A nanobody against an actinomycete UPF0303 protein

The surface this nanobody covers is largely helical. A helix near the target's amino terminus presents small and hydrophobic side chains alongside charged ones, and a helix near the carboxyl terminus runs close by. The target is the UPF0303 protein SAMN05428996_0031 from Actinomycetes, or possibly one domain of it.

Target sequence: MAPADPAPDPAPDPAPDPALHALVSELAAQEERLQFDRFDEDDAWALGCRLVDLARERDLPVVVDVRRGGQQLFHAALRGTTPDNDRWVERKVRVVERFGASSYLVGRRLAARGEVLDARAGVDPAQYATHGGAFPVRVRGVGVVGAVTVSGLPQAQDHALVVEAVQAHLDQRRG

Starting nanobody: QVQLQESGGGLVQAGGSLRLSCAASGNISLVFLMGWYRQAPGKEREFVAAISESKETYYADSVKGRFTISRDNAKNTVYLQMNSLKPEDTAVYYCASLYPEYWGQGTQVTVSS

The predicted pose of the binder on its target:
């Protein structure tokens, strides 16, 4: 089974869709709201396990990856995935590391401008995926220190699964 | 996984009002941005309004000041209050989740002059 990761980015469009602008605004607000007070190895373990539990309960063929400061703290490849999913993880993580925003938000911002990430911007497009599934680990007062990533579903669903897990993790810590 | 059910469409005279409702069911934890699109005969489907889980609202320019979107999170229901209706508002109105994308079946709104 070929990886079912993301739909192709749309071609440039001079007349942006107002719903796409609403989505971009909401994704930006989501990332501003979903910040950590700290992010240590125990957080990475708990978050990674939560994602695996959700995915197994729903029989989802995904790879889950959590990293901080260049260190892979959690990685699990579930039934139905291939090594290509690992390559998608790396490409999505590079977007978070380079742009400080989720791979979904970056992709939707480009689409809203009718743009694609390509070699003319000094970027090797083969090394990046501006598709949903990688979410920044942002620590209040510090900035982006890592990424939580899912690969294996349509891009909106990859992103949604990560966000669900991050939200639940943060809610549990607040009580 | 998410089902969307619209109601409240119908026939109304220009200047009148209608209220559309959209009830969401299923795995509603996946729905944080909901909204309305409309499609008039021979035209492309167009955005009307959206509302987030935190109740931030977004409107197409053509409906600002006339339409109000609201949300009851306890009932997982989104409402579109349409006032000062014009014949050009005639369309099938679709409820949508914008993330992940789910669509309702649509409800007809007809505004007579």
């Amino acid at each position: 089974m070929a990886p079912a990761d993301p739909a192709p980015d749309p071609a440039p469009d001079p007349a942006p869709d107002p719903a796409l602008h609403a989505l971009v605004s909401e994704l930006a607000a989501q990332e501003e709201r979903l910040q950590f007070d700290r992010f240590d190895e125990d957080d990475a373990w708990a978050l990674g396990c939560r994602l695996v539990d959700l995915a197994r309960e729903r029989d989802l063929p995904v790879v889950v990856d959590v990293r901080r400061g260049g260190q892979q703290l959690f990685h699990a490849a579930l039934r139905g995935t291939t090594p290509d999913n690992d390559r998608w993880v790396e490409r999505k993580v590079r977007v978070v590391e380079r742009f400080g925003a989720s791979s979904y938000l970056v992709g939707r911002r480009l689409a809203a401008r009718g743009e694609v990430l390509d070699a003319r911007a000094g970027v090797d497009p083969a090394q990046y995926a501006t598709h949903g599934g990688a979410f920044p680990v942002r620590v209040r007062g510090v900035g982006v220190v890592g990424a939580v990533t899912v690969s294996g579903l349509p891009q909106a669903q990859d992103h949604a699964l990560v966000v669900e897990a991050v939200q639940a993790h943060l809610d549990q810590r607040r009580g | 996984q998410v089902q969307l059910q619209e109601s409240g469409g119908g026939l109304v005279q220009a200047g009148g009002s209608l209220r559309l409702s959209c009830a969401a069911s299923g795995n509603i934890s996946l729905v944080f941005l909901m909204g309305w699109y409309r499609q008039a005969p021979g035209k492309e489907r167009e955005f009307v309004a959206a509302i987030s889980e935190s109740k931030e609202t977004y409107y197409a320019d053509s409906v600002k000041g006339r339409f109000t979107i609201s949300r009851d999170n306890a009932k997982n229901t989104v409402y579109l209050q349409m006032n000062s209706l014009k014949p050009e508002d005639t369309a099938v109105y679709y409820c949508a989740s914008l993330y992940p994308e789910y669509w309702g079946q649509g409800t007809q709104v007809t505004v007579s002059s």

All structures here are computed, and each effect on binding is a prediction from those modelled interfaces, not a measurement. Residues are numbered sequentially along each chain, without an antibody numbering scheme.

At the start, the binder's Phe32 and Leu33 in CDR1 and Ser52 and Tyr58 in CDR2 surround the target's Glu26. Framework Phe47 covers the target's Pro18 and Ala19, while Tyr99 in CDR3 lies against its Leu23, Tyr104, His159 and Ala160. Each mutant is built on, and compared with, the best design so far, called the reference.

The first mutant combines L33R and S52R, and the model says it greatly weakens the interface. In the reference, the binder's Leu33 rests on the target's Ala22, Leu23 and Glu26, and its Ser52 hydrogen bonds to Glu26. The mutant has no reliable pose. Arginine might seem a natural partner for glutamate, but these long, charged side chains may not fit such close quarters. Either substitution could be responsible, and neither is kept.

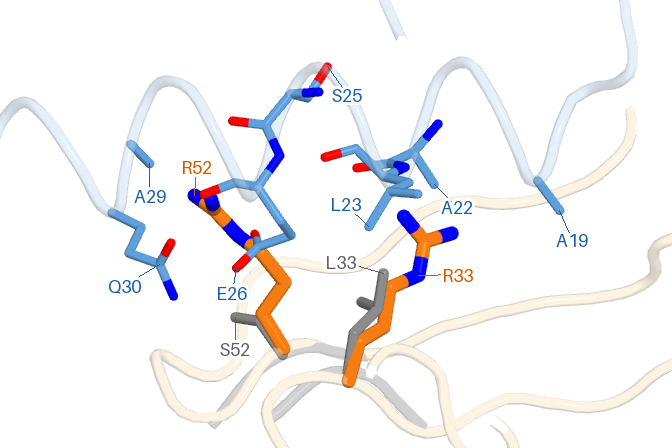
L33R and S52R overlaid on the reference pose near target Ala22, Leu23 and Glu26, with old side chains gray, new ones orange and target residues blue. In every panel, a dashed line is a polar contact in that particular model; only those that persist from model to model count as bonds in the text.

Should L30E be made in CDR1, recognition of the target is predicted to deteriorate. The binder's Leu30 only grazes the target's Ala160 and Glu164, and with glutamate there the model cannot place the binder with confidence. Repulsion from Glu164 is a plausible cause. Leucine stays.

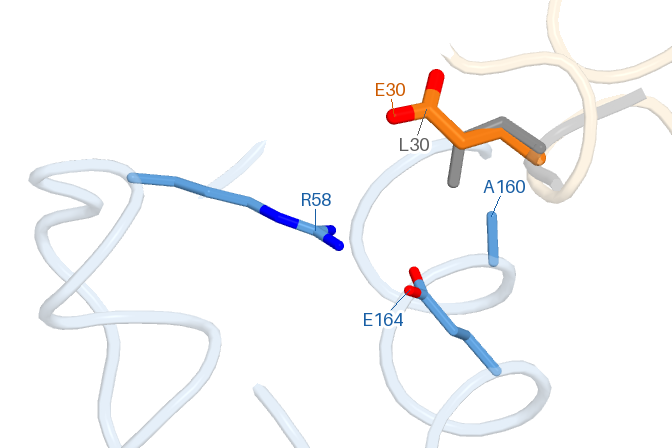
L30E overlaid on the reference pose beside target Arg58, Ala160 and Glu164.

The predicted effect of Y58W is that binding gets weaker. The binder's Tyr58 lies across the target's Ala22, Ser25 and Glu26 and hydrogen bonds to Glu26, whereas the tryptophan mutant has no dependable pose. Tryptophan is bulkier and lacks the hydroxyl, so it probably cannot reproduce that combination of fit and bonding. Tyrosine is retained.

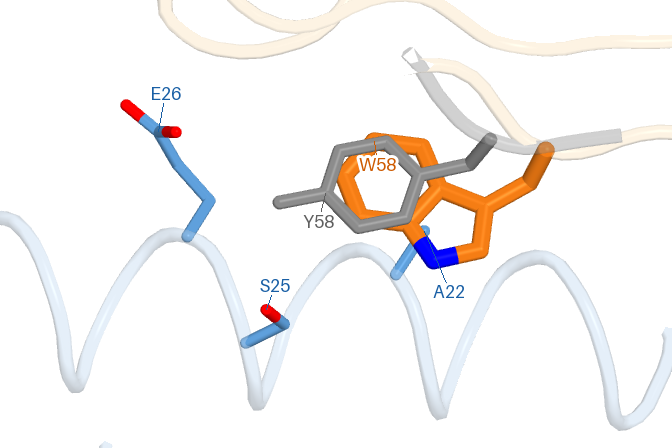
Y58W with target Ala22, Ser25 and Glu26.

The E56R mutant is expected to bind more avidly than the reference. The binder's Glu56, in CDR2, only brushes the target's Glu26, while arginine forms a salt bridge with it. Turning a like-charge neighbour into an oppositely charged partner is the natural explanation. This mutant becomes the reference.

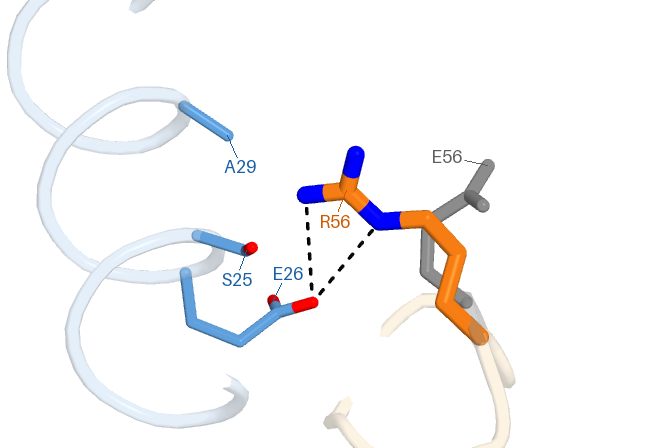
E56R beside target Ser25, Glu26 and Ala29.

The model says Y99K weakens the interface. In this reference, the binder's Tyr99 contacts the target's Leu23, Tyr104 and His159, with a hydrogen bond to the histidine. Lysine keeps Leu23 but gives up the others and forms a salt bridge with the target's Asp17. An exposed ion pair apparently does not repay the lost packing, and the substitution is dropped.

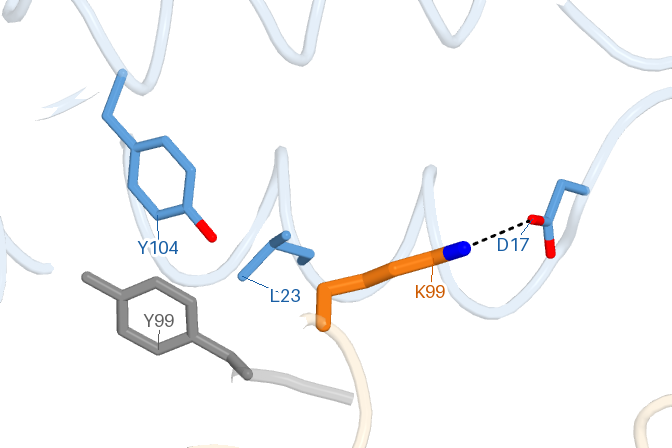
Y99K near target Asp17, Leu23 and Tyr104, with the old binder overlaid on the new pose.

With Y99L, recognition is predicted to improve. Leucine trades tyrosine's contacts with the target's Tyr104 and His159 for Glu26 and Leu27, keeping Leu23. The pose shifts: the binder's Leu30 settles on Glu164, while its Phe32 leaves Glu26, its Leu33 leaves Leu23, and its Ser52 loses the hydrogen bond to Glu26. A smaller, nonpolar side chain may suit this leucine-rich patch better, though so much moves that the cause is uncertain. Y99L is carried forward.

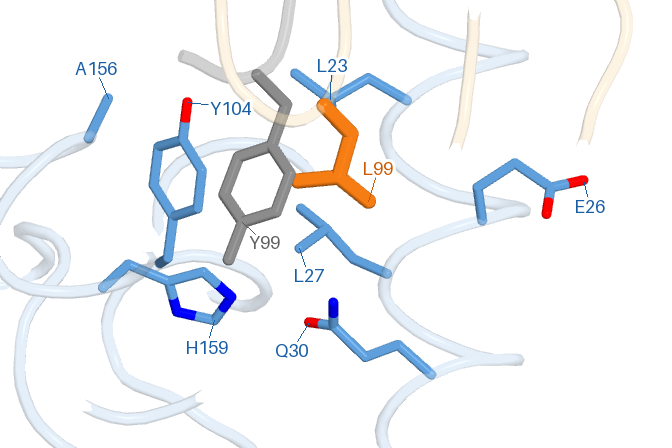
Y99L among target Leu23, Glu26, Leu27, Tyr104 and His159.

The predicted effect of L33P together with Y58R is much weaker binding. In the reference, the binder's Leu33 touches the target's Ala22 and Glu26, and its Tyr58 still lies along that helix, bonded to Glu26. No convincing pose emerges for the mutant. Proline could distort CDR1, and arginine removes a flat aromatic surface, but their effects cannot be separated. Both are discarded.

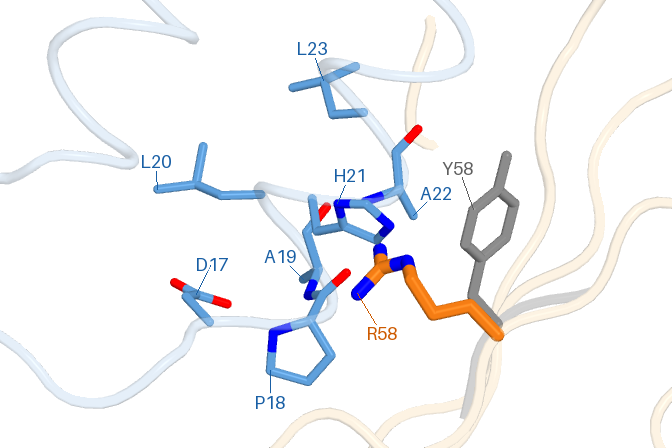
Y58R overlaid on the reference pose, with the target stretch from Asp17 to Leu23.

The P100I mutant is expected to bind more avidly than the reference. The binder's Pro100, in CDR3, skims the target's Ala160, and isoleucine is just as lightly engaged with Ala156 and Gln157. Elsewhere, the binder's Phe32, Leu33 and Ser52 recover the contacts lost with Y99L, while its Leu30 leaves Glu164 and its Leu99 leaves Leu23 and Leu27. The benefit may be indirect, with the loop seating differently once free of proline. This is the new reference.

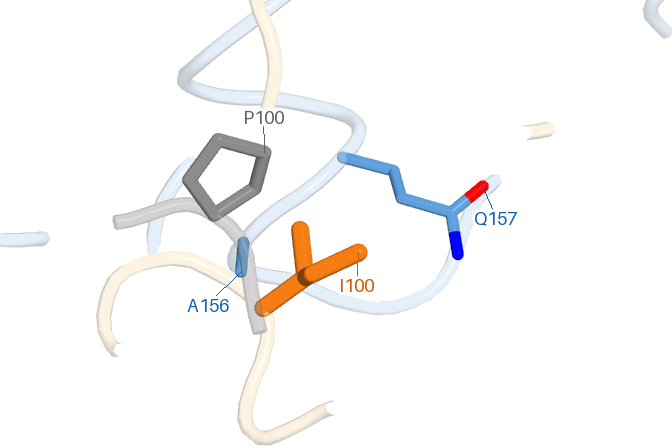
P100I near target Ala156 and Gln157, with the old binder overlaid on the new pose.

The model says E53D with S54Q, both in CDR2, strengthens the interface. The binder's Glu53 has no consistent partner, and aspartate only just reaches the target's Arg33. Ser54 grazes the target's Glu26, whereas the longer glutamine lies against Arg33. The binder's Arg56 also gains packing on Glu26. Extending coverage along the helix may be what helps, though neither substitution can be credited alone. Both are kept.

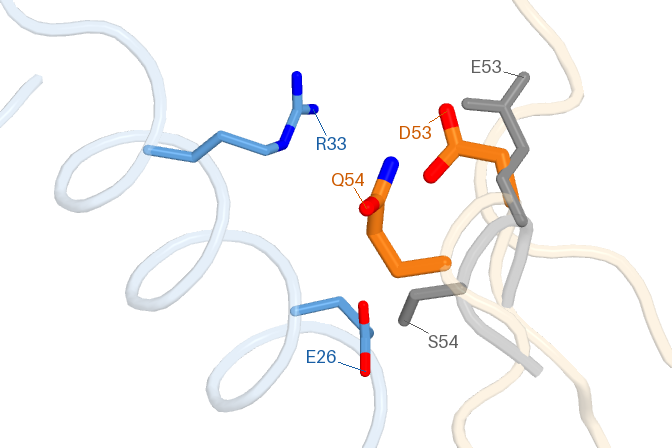
S54Q and E53D with target Glu26 and Arg33.

If F32G is made, recognition is predicted to deteriorate. The binder's Phe32 now covers the target's Leu23, Glu26 and Leu27, and glycine makes no lasting contact. Removing the ring presumably uncovers hydrophobic surface and may also loosen CDR1. Phenylalanine stays.

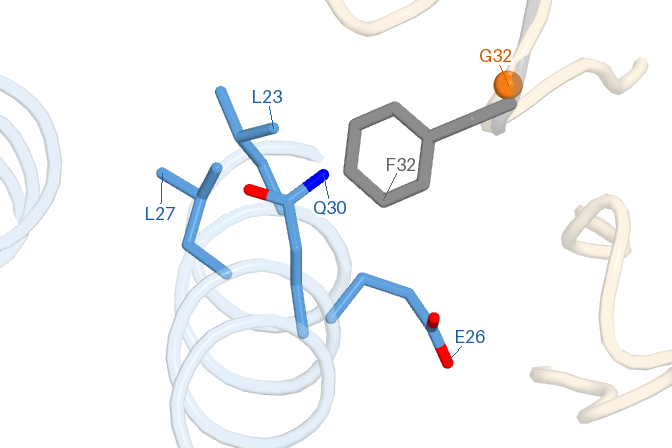
F32G facing target Leu23, Glu26, Leu27 and Gln30.

The expected effect of the reversion L99Y is weaker binding. The binder's Leu99 now rests on the target's Tyr104 and makes a backbone hydrogen bond to it. Tyrosine keeps the bond but shifts its packing to His159 and Ala160, and the binder's Phe32 loses the target's Leu27. The large ring seems to fit less well here, in agreement with the earlier comparison. Leucine is retained.

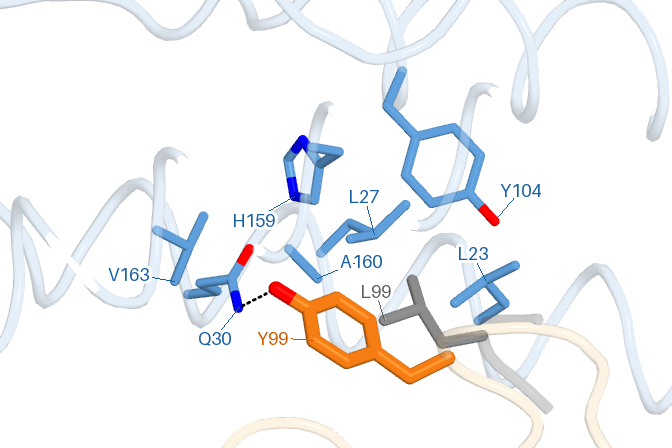
L99Y among target Leu27, Tyr104, His159 and Ala160.

The L99M mutant is expected to bind about as well as the reference. Methionine preserves leucine's backbone bond and packing with the target's Tyr104, and also reaches Ala156, His159 and Ala160. Touching more residues brings no clear gain, which suggests that either nonpolar, nonaromatic side chain will serve. The reference is unchanged.

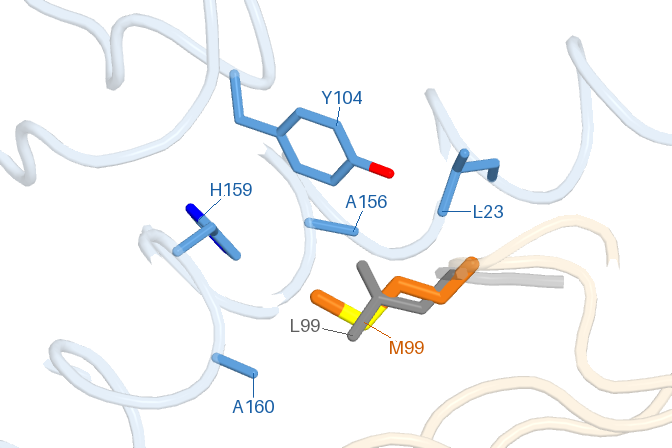
L99M with target Leu23, Tyr104, Ala156, His159 and Ala160.

The model says E101D leaves the interface essentially intact. Neither glutamate nor aspartate at this CDR3 position holds a contact with the target, so shortening the side chain while keeping its charge probably matters little. Glutamate stays.

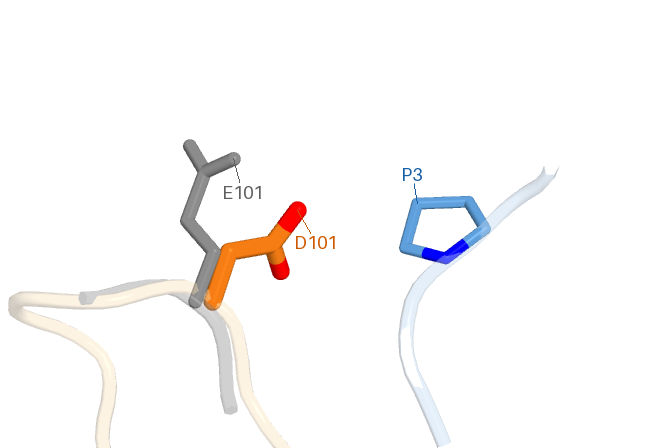
E101D shown with target Pro3.

Should V31L and L98I be made together, recognition is predicted to improve. The binder's position 31, in CDR1, stays clear of the target with either residue, and position 98, in CDR3, rests on the target's Ala19 with either. The binder's Phe32 gains the target's Gln30, while its Leu33 loses Glu26 and its framework Tyr37 loses Ala19. These contacts do not readily explain the gain or assign it to one substitution. The pair joins the reference.

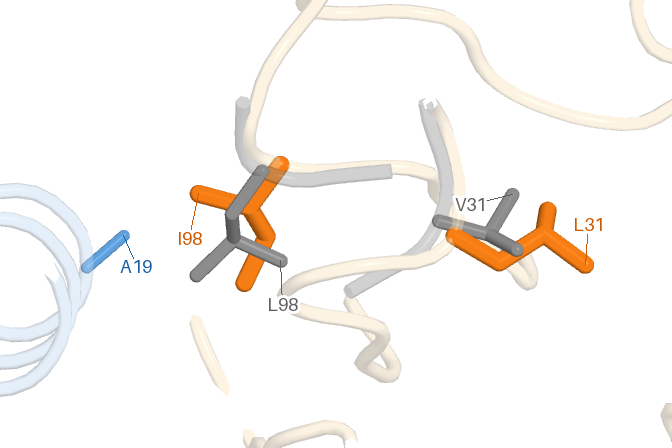
L98I and V31L with target Ala19.

The predicted effect of M34L with Q54E is that binding gets weaker. The binder's position 34, in CDR1, has no steady contact before or after. Glutamate at 54 replaces glutamine's packing on the target's Arg33 with a salt bridge, and the binder's Leu33 regains Glu26. That looks favorable, so the contacts leave the result unexplained. Another acid near the binder's Asp53 and the target's Glu26 may be costly, or Leu34 may disturb the nanobody's own packing. Neither is kept.

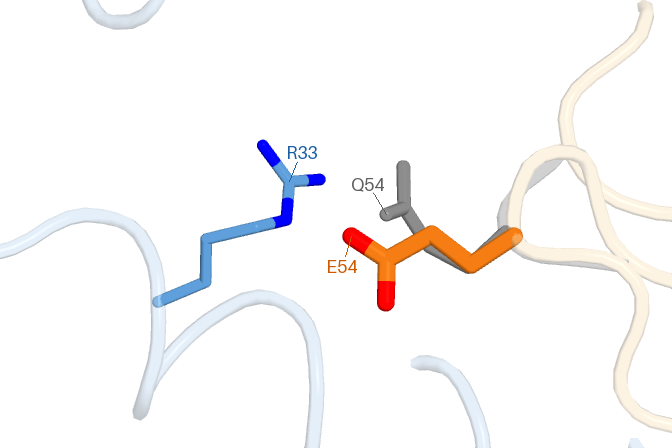
Q54E beside target Arg33.

The mutant combining L33F and I100L is expected to bind less avidly than the reference. Phenylalanine keeps leucine's contacts with the target's Ala22 and Leu23 and adds Glu26, while Leu100 loses isoleucine's light touch on Ala156 and Gln157. The pose shifts, bringing the binder's Tyr37 onto Ala19 and its Leu99 onto Ala19 and Leu23, but pulling its Phe32 off Leu23, Glu26 and Gln30. The new ring may displace its neighbour, although I100L could contribute too. Both are dropped.

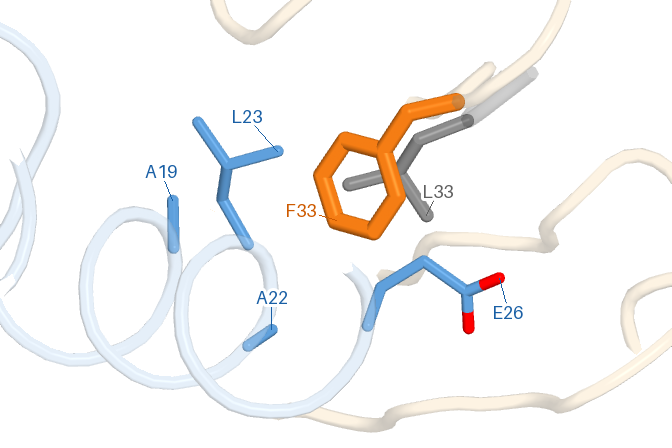
L33F facing target Ala19, Ala22, Leu23 and Glu26.

The model says S29L, in CDR1, weakens the interface. Serine and leucine both lie against the target's Glu164, so the contacts alone offer no explanation. A small polar residue may simply be a better neighbour for a carboxylate than a bulky hydrophobic one. Serine stays.

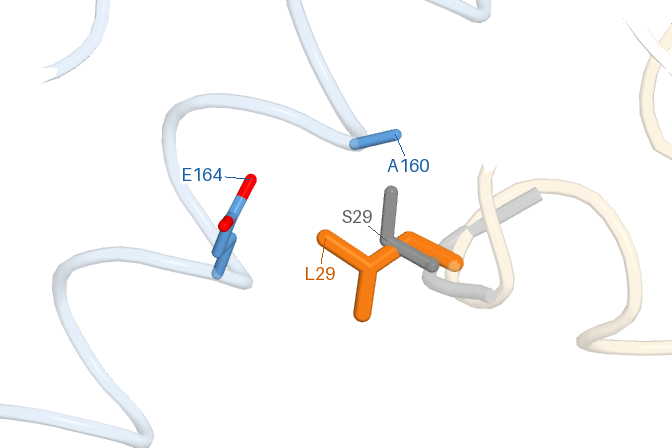
S29L near target Ala160 and Glu164.

With F32Q, recognition is predicted to deteriorate. Glutamine exchanges the ring's packing on the target's Leu23, Glu26, Leu27 and Gln30 for a hydrogen bond to Gln30. The binder's Leu33 gains Glu26, but its Leu99 loses Ala156. As with glycine, the loss of broad nonpolar coverage probably dominates. Phenylalanine is retained.

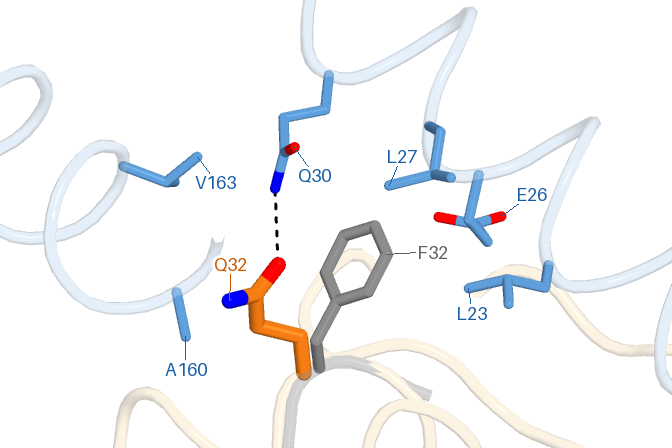
F32Q among target Leu23, Glu26, Leu27 and Gln30.

The best design overall carries V31L, E53D, S54Q, E56R, L98I, Y99L and P100I. It is predicted to bind far better than the starting nanobody, and its interface is modelled with confidence.

Final nanobody: QVQLQESGGGLVQAGGSLRLSCAASGNISLLFLMGWYRQAPGKEREFVAAISDQKRTYYADSVKGRFTISRDNAKNTVYLQMNSLKPEDTAVYYCASILIEYWGQGTQVTVSS

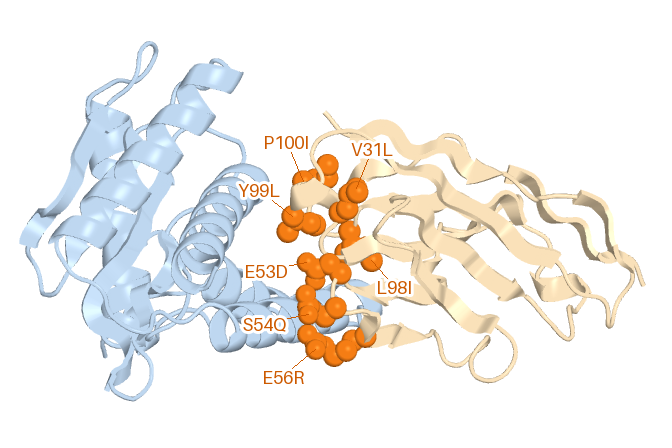
The final complex, with the target pale blue, the binder pale orange and side chains that differ from the start shown as orange spheres.

The predictions favor a binder that surrounds the target's Glu26 with polar partners and covers the hydrophobic surface beside it. On the binder, that means Ser52 and Tyr58 for hydrogen bonds, Arg56 for a salt bridge, and Phe32 for a ring spanning the target's Leu23, Glu26, Leu27 and Gln30. The binder's Leu33 covers Ala22 and Leu23, while its Phe47 and Ile98 meet the helix around Ala19. Binder position 99 does best with leucine or methionine against the target's Tyr104, and position 100 prefers isoleucine to proline. At the edges, the predictions favor the binder's small Ser29 by Glu164 and its Asp53 and Gln54 pair by Arg33, although the target's Glu26 and Arg33 remain near the like charges of binder Asp53 and Arg56, respectively.

On the binder, the predictions argue against leucine at 29, glutamate at 30, glycine or glutamine at 32, tryptophan at 58, and lysine or tyrosine at 99. Replacing Leu33 or Ser52 also looks risky, though that evidence comes only from paired substitutions. A new salt bridge or hydrogen bond is not enough by itself: the modelled interface favors it where the surrounding packing survives.